# Fitting a nanobody to a DUF1330 protein

A binding site spread over helix, strands and loops poses an awkward chemical problem when greasy side chains lie among polar ones. Covering the former releases water, but burying the latter without a hydrogen-bond partner costs energy. A nanobody faced such a site on a DUF1330 domain-containing protein from Nostocaceae. All structures and binding outcomes here were computed, not measured.

Target sequence: MLIMLYYKLVGHTPVAVNSLLEWQDYLHSVQDSGQHLVAETIVGEAKVSTNFSGFDLTFGDPPLLFETMVLGGPHHGRMQRYSTWEQARFGHDRTVIEVMTTSPPDE

Starting nanobody: QVQLQQSGGGLVQAGGSLRLSCAASGRTGWIKSVGWFRQAPGKEREFVGGINLDAGSTTYADSVRGRFTISRDDAKATVYLQMNSLKPEDTAVYYCATGPSWSGLGLEAAYAIWGQGTQVTVSS

Computed backbone of the complex, before any changes:
Amino acid sequence: MLIMLYYKLVGHTPVAVNSLLEWQDYLHSVQDSGQHLVAETIVGEAKVSTNFSGFDLTFGDPPLLFETMVLGGPHHGRMQRYSTWEQARFGHDRTVIEVMTTSPPDE
Amino acid sequence: QVQLQQSGGGLVQAGGSLRLSCAASGRTGWIKSVGWFRQAPGKEREFVGGINLDAGSTTYADSVRGRFTISRDDAKATVYLQMNSLKPEDTAVYYCATGPSWSGLGLEAAYAIWGQGTQVTVSS
């Protein structure tokens, strides 16, 4: 049984791809359209960005294919991963709230 | 259609330094990470270090930690590997690679597009 490592989005649904070449072609196609972007939210000096990566980091069931990153501000570098677009959307909004309500560190 | 152009390798004596460059061209908007790998003759390719391009965080293999540093010049779409205190066992072909994930910096499978490779030879 072939282990599926790479995915593309069809609409909001991750679909396994069968080759590195197909994955590369997909990655180049989404750069122009932004179809991999789930959400991006500015919170003060920080930005919360959530994207489809298309790569299964854990080889899990279900695979973890979406990532949130906080850029800038006291939460810079915070990251979370998800398996579905819906989980990623929810996780994104939760992260925005947490960035808005958590006190910055004293440094 | 992303292409990676590597440069900066060569021959150096032990204790010396080299800086490798990895310049990206084409449709680079999907790129979230850069990794450096190396392969010595007769050995498997191994991770050297990687960078999350958005967060700026880096990770290094234990064998190079403290001696190698990844930096970048966003205006040139270029990532650098500064290699200091070079040892003969650092002799290898060095590859840069790019991927769409902020995570998994040490995993070869996380990288979609690879550079052509640059020979580094450290003489004693």
């Amino acid at each position: 049984m072939l282990i599926m490592l790479y995915y593309k989005l069809v609409g909001h649904t991750p679909v396994a791809v069968n080759s590195l070449l197909e994955w590369q072609d997909y990655l180049h196609s989404v750069q122009d359209s932004g179809q991999h972007l789930v959400a991006e939210t500015i919170v003060g000096e920080a930005k919360v960005s959530t994207n489809f990566s298309g790569f299964d980091l854990t080889f899990g069931d279900p695979p973890l294919l979406f990532e949130t990153m906080v850029l800038g501000g006291p939460h810079h570098g915070r990251m979370q991963r998800y398996s579905t677009w819906e989980q990623a959307r929810f996780g994104h909004d939760r992260t925005v709230i947490e960035v808005m309500t958590t006190s910055p560190p004293d440094e | 259609q992303v292409q990676l152009q590597q440069s900066g390798g060569g021959l150096v004596q032990a204790g010396g330094s080299l800086r490798l460059s990895c310049a990206a061209s084409g449709r680079t908007g999907w790129i979230k990470s850069v990794g450096w790998f190396r392969q010595a003759p007769g050995k498997e390719r191994e991770f050297v270090g990687g960078i999350n391009l958005d967060a700026g965080s880096t990770t290094y293999a234990d064998s190079v930690r403290g001696r190698f540093t990844i930096s970048r010049d966003d205006a040139k779409a270029t990532v650098y590997l500064q290699m200091n205190s070079l040892k003969p066992e650092d002799t290898a072909v060095y590859y840069c690679a790019t991927g769409p994930s902020w995570s998994g910096l040490g995993l070869e499978a996380a990288y979609a597009i690879w550079g052509q490779g640059t020979q580094v030879t450290v003489s004693s």

Numbering is sequential along each chain, not by an antibody scheme. Every change was made on the nanobody, starting from the incumbent, the best design so far.

Initially, the nanobody's N terminus and CDR1 lay around the target's H28 and Q31, while CDR2 reached M69 and L71 on the strands. CDR3 spanned the target's helical W23, Q24 and L27, strand residue E67 and loop residue F55.

## A110V

A110 in CDR3 rested against the target's F55. With A110V, the binder was predicted to hold the target about as firmly, and the incumbent stayed. Valine kept that contact, suggesting room for a small branched side chain, although CDR1 lost backbone hydrogen bonds to the target's Q31.

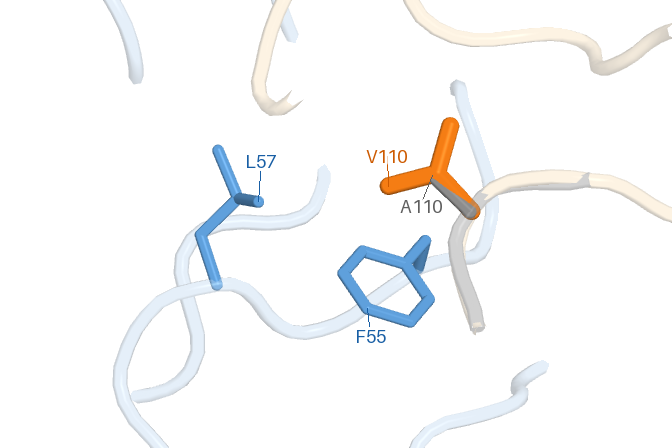
A110V beside the target's F55 and L57, with the old side chain gray, the new one orange and target residues blue. In every panel, a dashed line is a polar contact in that particular model; the discussion ignores those that don't recur across predictions.

## T28I/N52E/S101P/L107K

On the target, T28 hydrogen-bonded to Q31 through backbone, N52 grazed M69, S101 hydrogen-bonded to E67 and L107 touched F55. This mutant was predicted to engage far less tightly than the incumbent. No reliable pose emerged. Proline cannot donate serine's hydrogen bond and lysine is a poor partner for F55, but neither change was isolated.

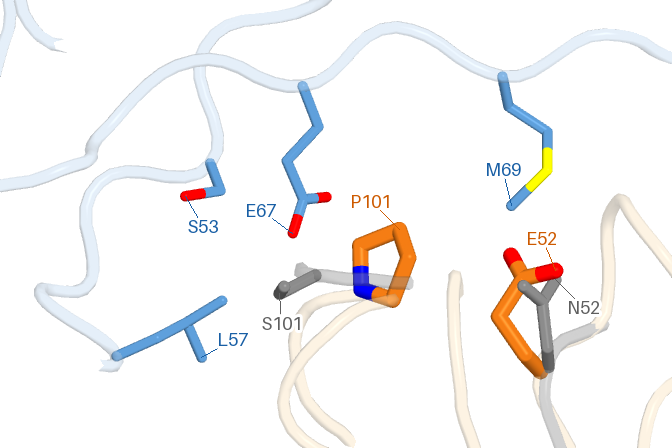
S101P and N52E laid onto the earlier pose, near the target's S53, L57, E67 and M69.

## A110F

Alanine 110, in contact with the target's F55, became phenylalanine. The prediction classed this mutant as strongly affinity-reducing. The ring still touched F55, but the binder's L107 lost that contact and its A55 left the target's M69. Since valine was tolerated, the ring was probably too bulky.

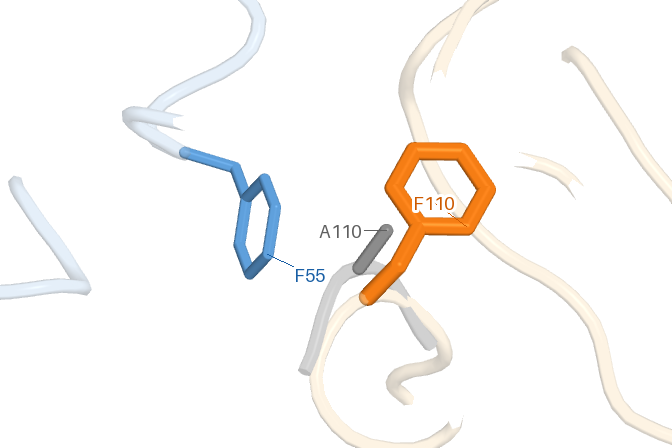
A110F beside the target's F55.

## T28I/N52H/A55G/A112F

Alongside T28 and N52, this mutant changed A55, which met the target's M69 and H76, and A112, which touched W23 and hydrogen-bonded to Q24 through backbone. For predicted binding, the set was very harmful. F112 met the target's W23 and L27 without the Q24 bond, G55 only brushed H76, and I28 and H52 found no stable partner. Crowding at the helix may have contributed.

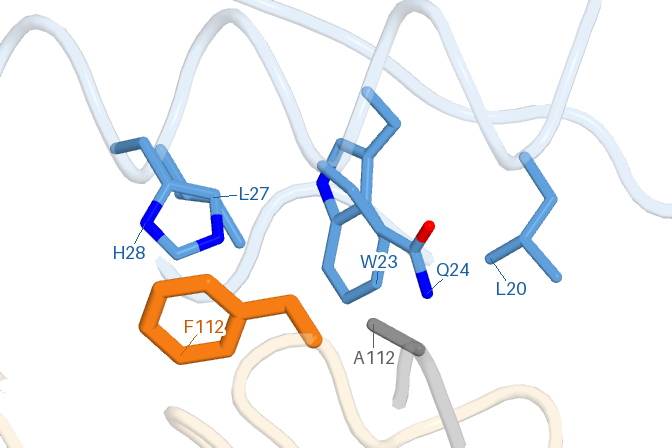
A112F against the target's L20, W23, Q24, L27 and H28.

## P100L/G104R/A110T/I113E

In CDR3, P100 lay on the target's W23 and L27, G104 skimmed L57, A110 touched F55 and I113 touched Q24. With these changes, engagement was expected to be severely impaired. The pose shifted, and L100 moved to the target's V30 and Q31. R104 and E113 found hydrogen bonds, but R104 sat near the target's R81, a possible source of repulsion.

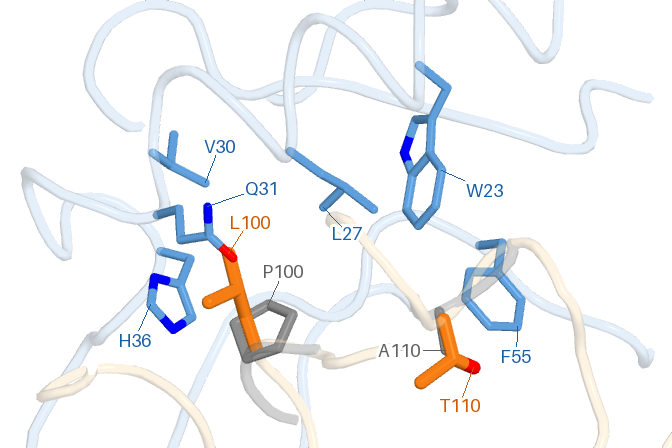
P100L and A110T, with the old binder laid onto the new pose, near the target's W23, L27, V30, Q31, H36 and F55.

## P100Y

Here only P100, the contact with the target's W23 and L27, changed. The modelled association was far weaker than the incumbent's. Tyrosine reached both residues, yet the binder's V2 lost the target's H28 and its T28 lost the bond to Q31. Proline's compactness or rigidity probably helped seat the loop.

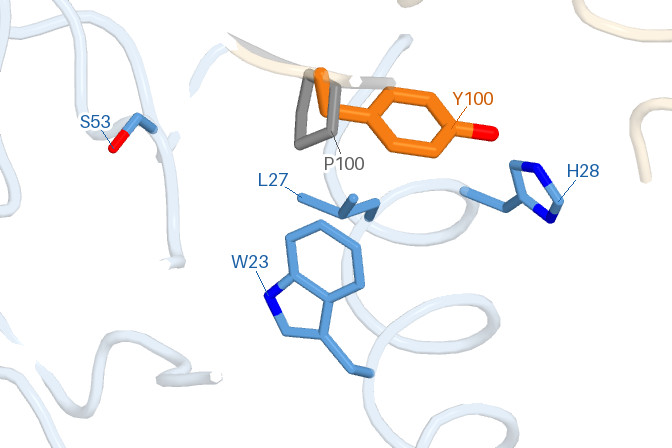
P100Y among the target's W23, L27, H28 and S53.

## N52D/S101T/L107V/A112G

N52 had lain near the target's M69, S101 at E67, L107 at F55 and A112 at W23 and Q24. With these changes, the binder was predicted to hold on much less firmly. T101 kept the E67 bond, but V107 moved to the target's L57, G112 only skimmed the helix and D52 had no lasting contact. No single cause could be assigned.

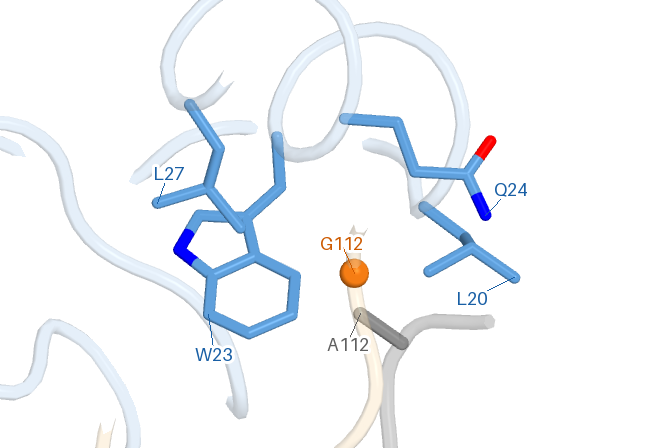
A112G near the target's L20, W23, Q24 and L27.

## D54L/S101N/L107I/A109N

D54 in CDR2 touched the target's L71, S101 bonded to E67 and L107 met F55. A109 touched L5 and F55 and hydrogen-bonded to Y6 through backbone. This mutant was computed to engage far less tightly than the incumbent. It could not be placed with confidence, leaving no contacts to explain the loss.

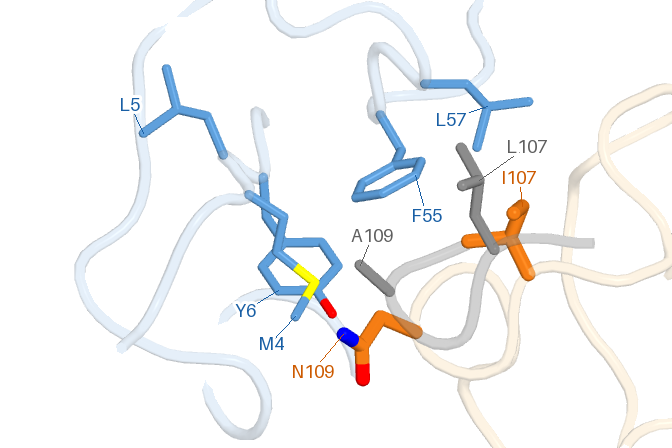
A109N and L107I near the target's M4, L5, Y6, F55 and L57.

## W30V

W30 in CDR1 lay against the target's L27 and H28. The prediction classed W30V as roughly affinity-neutral, and it was not kept. The pose shifted, valine met the target's Q31, and the binder's R27 traded its salt bridge with the target's D32 for a backbone hydrogen bond. The rearrangement may have compensated for the missing ring.

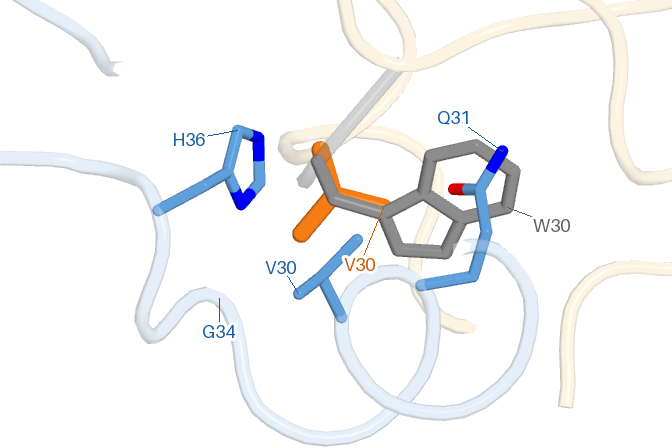
W30V, with the old binder laid onto the new pose, near the target's V30, Q31, G34 and H36.

## T28D/P100L/S103N/I113V

On the target, T28 bonded to Q31, P100 covered W23 and L27, S103 bonded to E67 and I113 touched Q24. For predicted binding, this combination was very harmful. The pose moved, L100 again slid toward the target's V30 and Q31, and N103 touched F55 instead of bonding to E67. The recurring shift made P100L a suspect, though it was never tested alone.

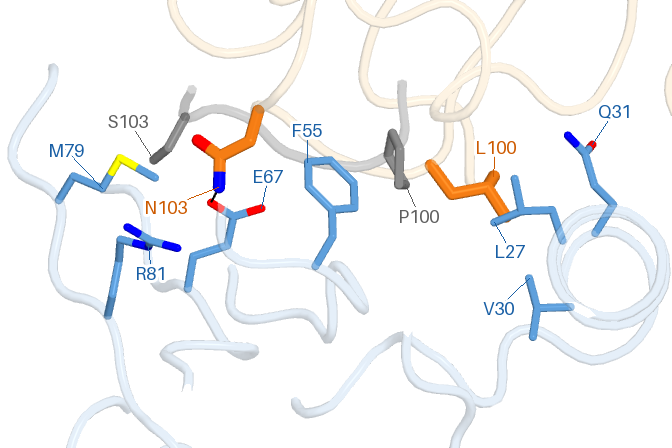
P100L and S103N with the target's L27, V30, Q31, F55, E67, M79 and R81.

## T28S

T28 in CDR1 made a backbone hydrogen bond with the target's Q31. With serine there, engagement was expected to be about preserved, and the incumbent stayed. Serine touched Q31 without that bond, while the binder's K32 gained the target's N51. Threonine's methyl group seemed dispensable.

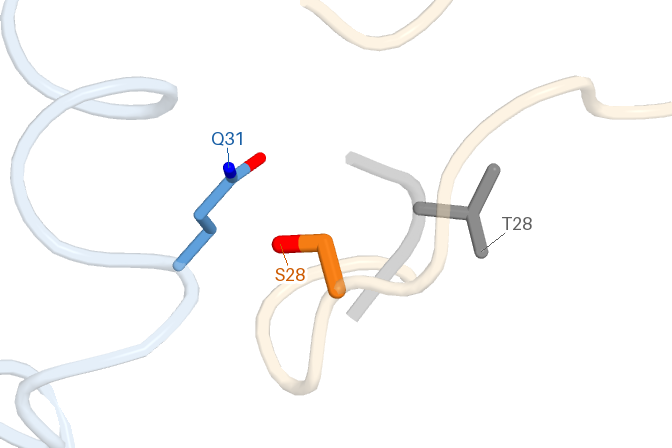
T28S beside the target's Q31.

## W30Y

The tryptophan against the target's L27 and H28 became tyrosine. The modelled association was weaker than the incumbent's. Tyrosine touched the target's L27 and Q31, and the binder's V2 lost H28. Valine had lost that contact too, so the contacts did not explain their different outcomes.

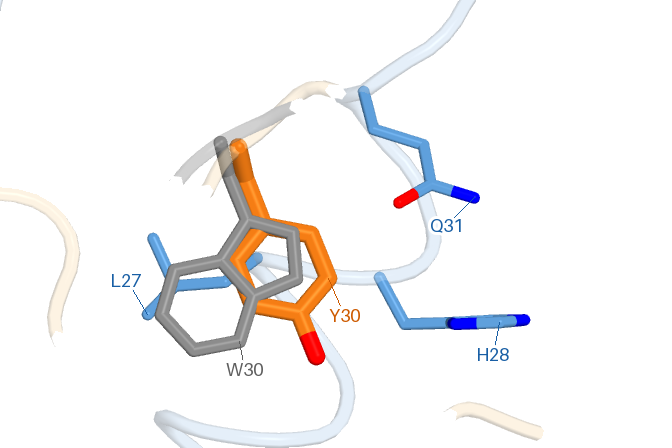
W30Y near the target's L27, H28 and Q31.

## D54F

D54 in CDR2 touched the target's L71. With D54F, the binder was predicted to hold the target more firmly, and this mutant became the incumbent. The ring spread over the target's K47, S49, M69, V70 and L71. This largely nonpolar strand surface probably suited phenylalanine better than a carboxylate, which is costly to strip of water. The binder's W30 also gained a hydrogen bond to the backbone of the target's L27.

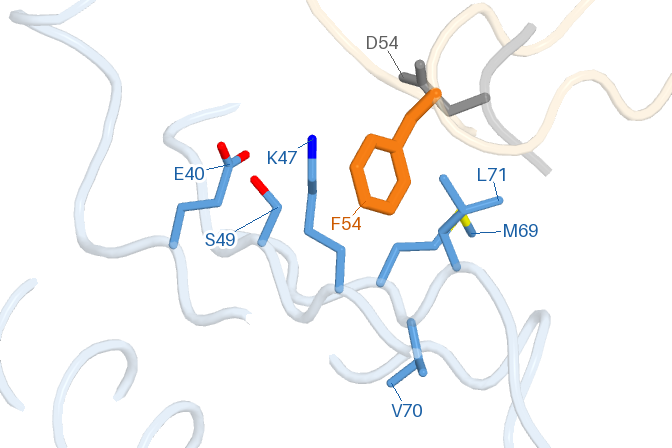
D54F over the target's E40, K47, S49, M69, V70 and L71.

## S103I

In the new incumbent, S103 hydrogen-bonded to the target's E67 and touched M79. The binder bearing S103I was predicted to engage far less tightly. Isoleucine reached the target's L57, M79 and R81, but the E67 bond disappeared, as did the bond from the binder's W30. In this setting, the added packing apparently could not repay those losses.

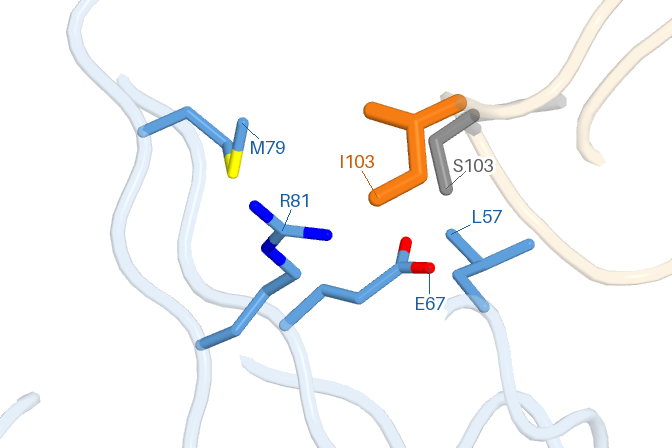
S103I among the target's L57, E67, M79 and R81.

## A112G

A112 touched the target's W23 and made a backbone hydrogen bond with Q24. The prediction classed A112G as affinity-enhancing, and it joined D54F in the incumbent. Glycine kept the Q24 bond, and the binder's I113 gained the target's L27. Removing the methyl may have let the loop settle against the helix. The same change had appeared in a much poorer mutant, but with other changes and without F54.

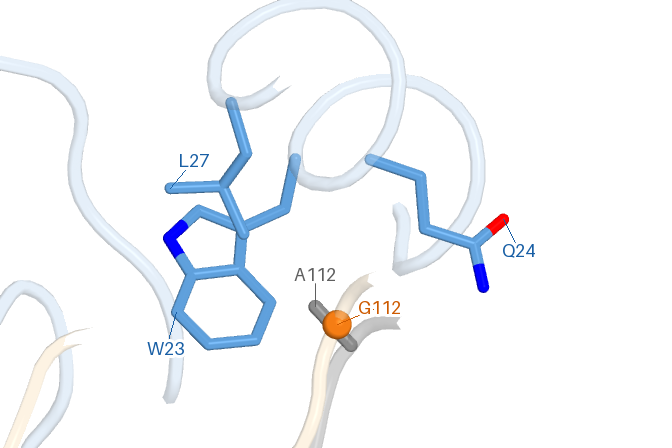
A112G beside the target's W23, Q24 and L27.

## R27Q/S101G/A109L/I113S

R27 now hydrogen-bonded to the backbone of the target's Q31. S101 met the target's S53, F55 and E67, A109 bonded to Y6, and I113 lay on Q24, L27 and H28. For predicted binding, these changes were very harmful. No trustworthy pose was found. Losing isoleucine's cover of the helix was one plausible cause.

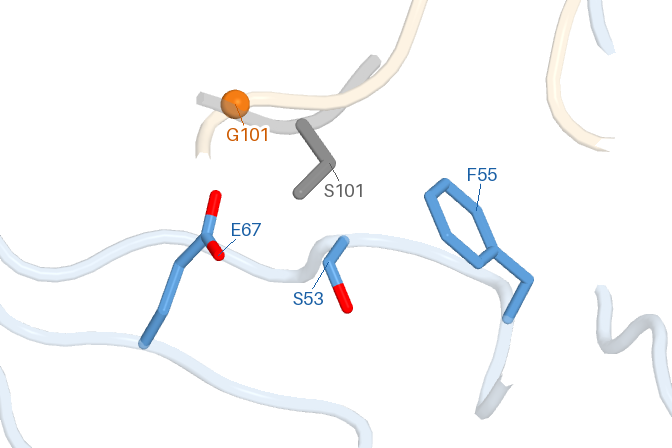
S101G laid onto the earlier pose, near the target's S53, F55 and E67.

## P100A/S101T/G104V/A109I

P100 by now touched the target's W23, L27, S53 and F55, with S101 at E67, G104 near L57 and A109 at Y6. Engagement was expected to be severely impaired in this mutant. The E67 and Y6 bonds survived, but A100 lost the target's L27 and F55, and V104 had no stable contact. This again suggested a role for proline, without isolating it.

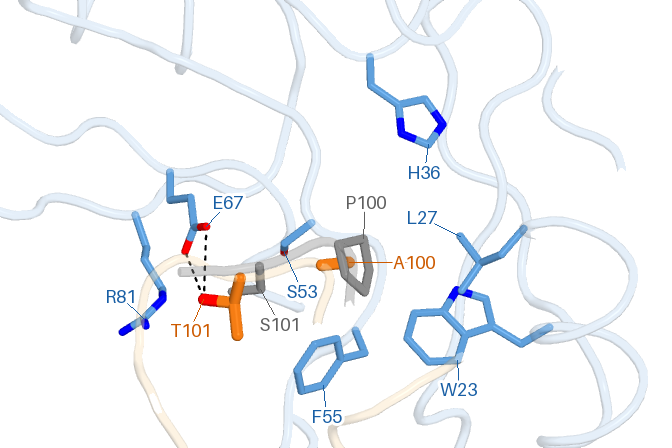
P100A and S101T with the target's W23, L27, H36, S53, F55, E67 and R81.

## R27H/S101G/S103I/A110V

R27 met the target's Q31, S101 bonded to E67, S103 now only grazed F55, E67 and M79, and A110 touched F55. The modelled association of this mutant was stronger than the incumbent's, and all its changes were kept. H27 retained the Q31 contacts, while G101 gave up the E67 bond. I103 covered the target's F55, L57, M79 and R81, and V110 met F55 and L57.

S103I alone had been very harmful in an earlier background. Here serine 103 had no hydrogen bond left to lose, and glycine 101 may have made room for a hydrophobic cluster. No single change could be credited.

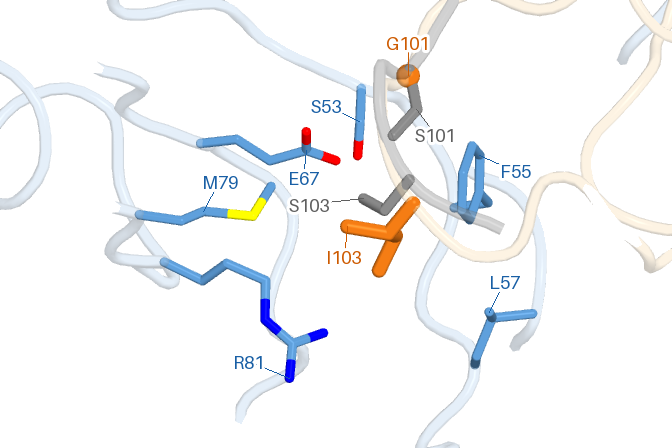
S103I and S101G with the target's S53, F55, L57, E67, M79 and R81.

## The final design

The best design carried R27H/D54F/S101G/S103I/A110V/A112G. It was predicted to bind far better than the starting nanobody, with a confidently modelled interface.

Final nanobody: QVQLQQSGGGLVQAGGSLRLSCAASGHTGWIKSVGWFRQAPGKEREFVGGINLFAGSTTYADSVRGRFTISRDDAKATVYLQMNSLKPEDTAVYYCATGPGWIGLGLEAVYGIWGQGTQVTVSS

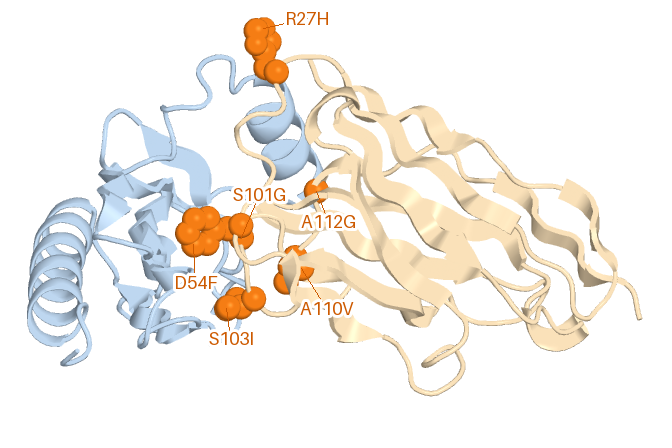
The final complex, with the target pale blue, the binder pale orange and side chains differing from the start as orange spheres.

## What this target wants

The predictions favored an aromatic ring at binder position 54, over the target's M69 and L71, and glycine at 112, close to the helix. Along that helix they favored keeping P100 and I113, with W30 alongside, although valine was tolerated at 30. The binder's W102 lay across the strands and made a backbone hydrogen bond with the target's E67, but was never varied. Other backbone bonds tied the binder's A109 to the target's Y6, G112 to Q24 and the N terminus to H28.

Around the target's F55 and L57, the predictions favored medium aliphatic side chains at binder positions 103, 107 and 110, though I103 was favored only alongside H27, G101 and V110 in the G112 background. They disfavored large rings at 100 and 110, tyrosine at 30, and trading away serine 103's bond to the target's E67 without other adjustments.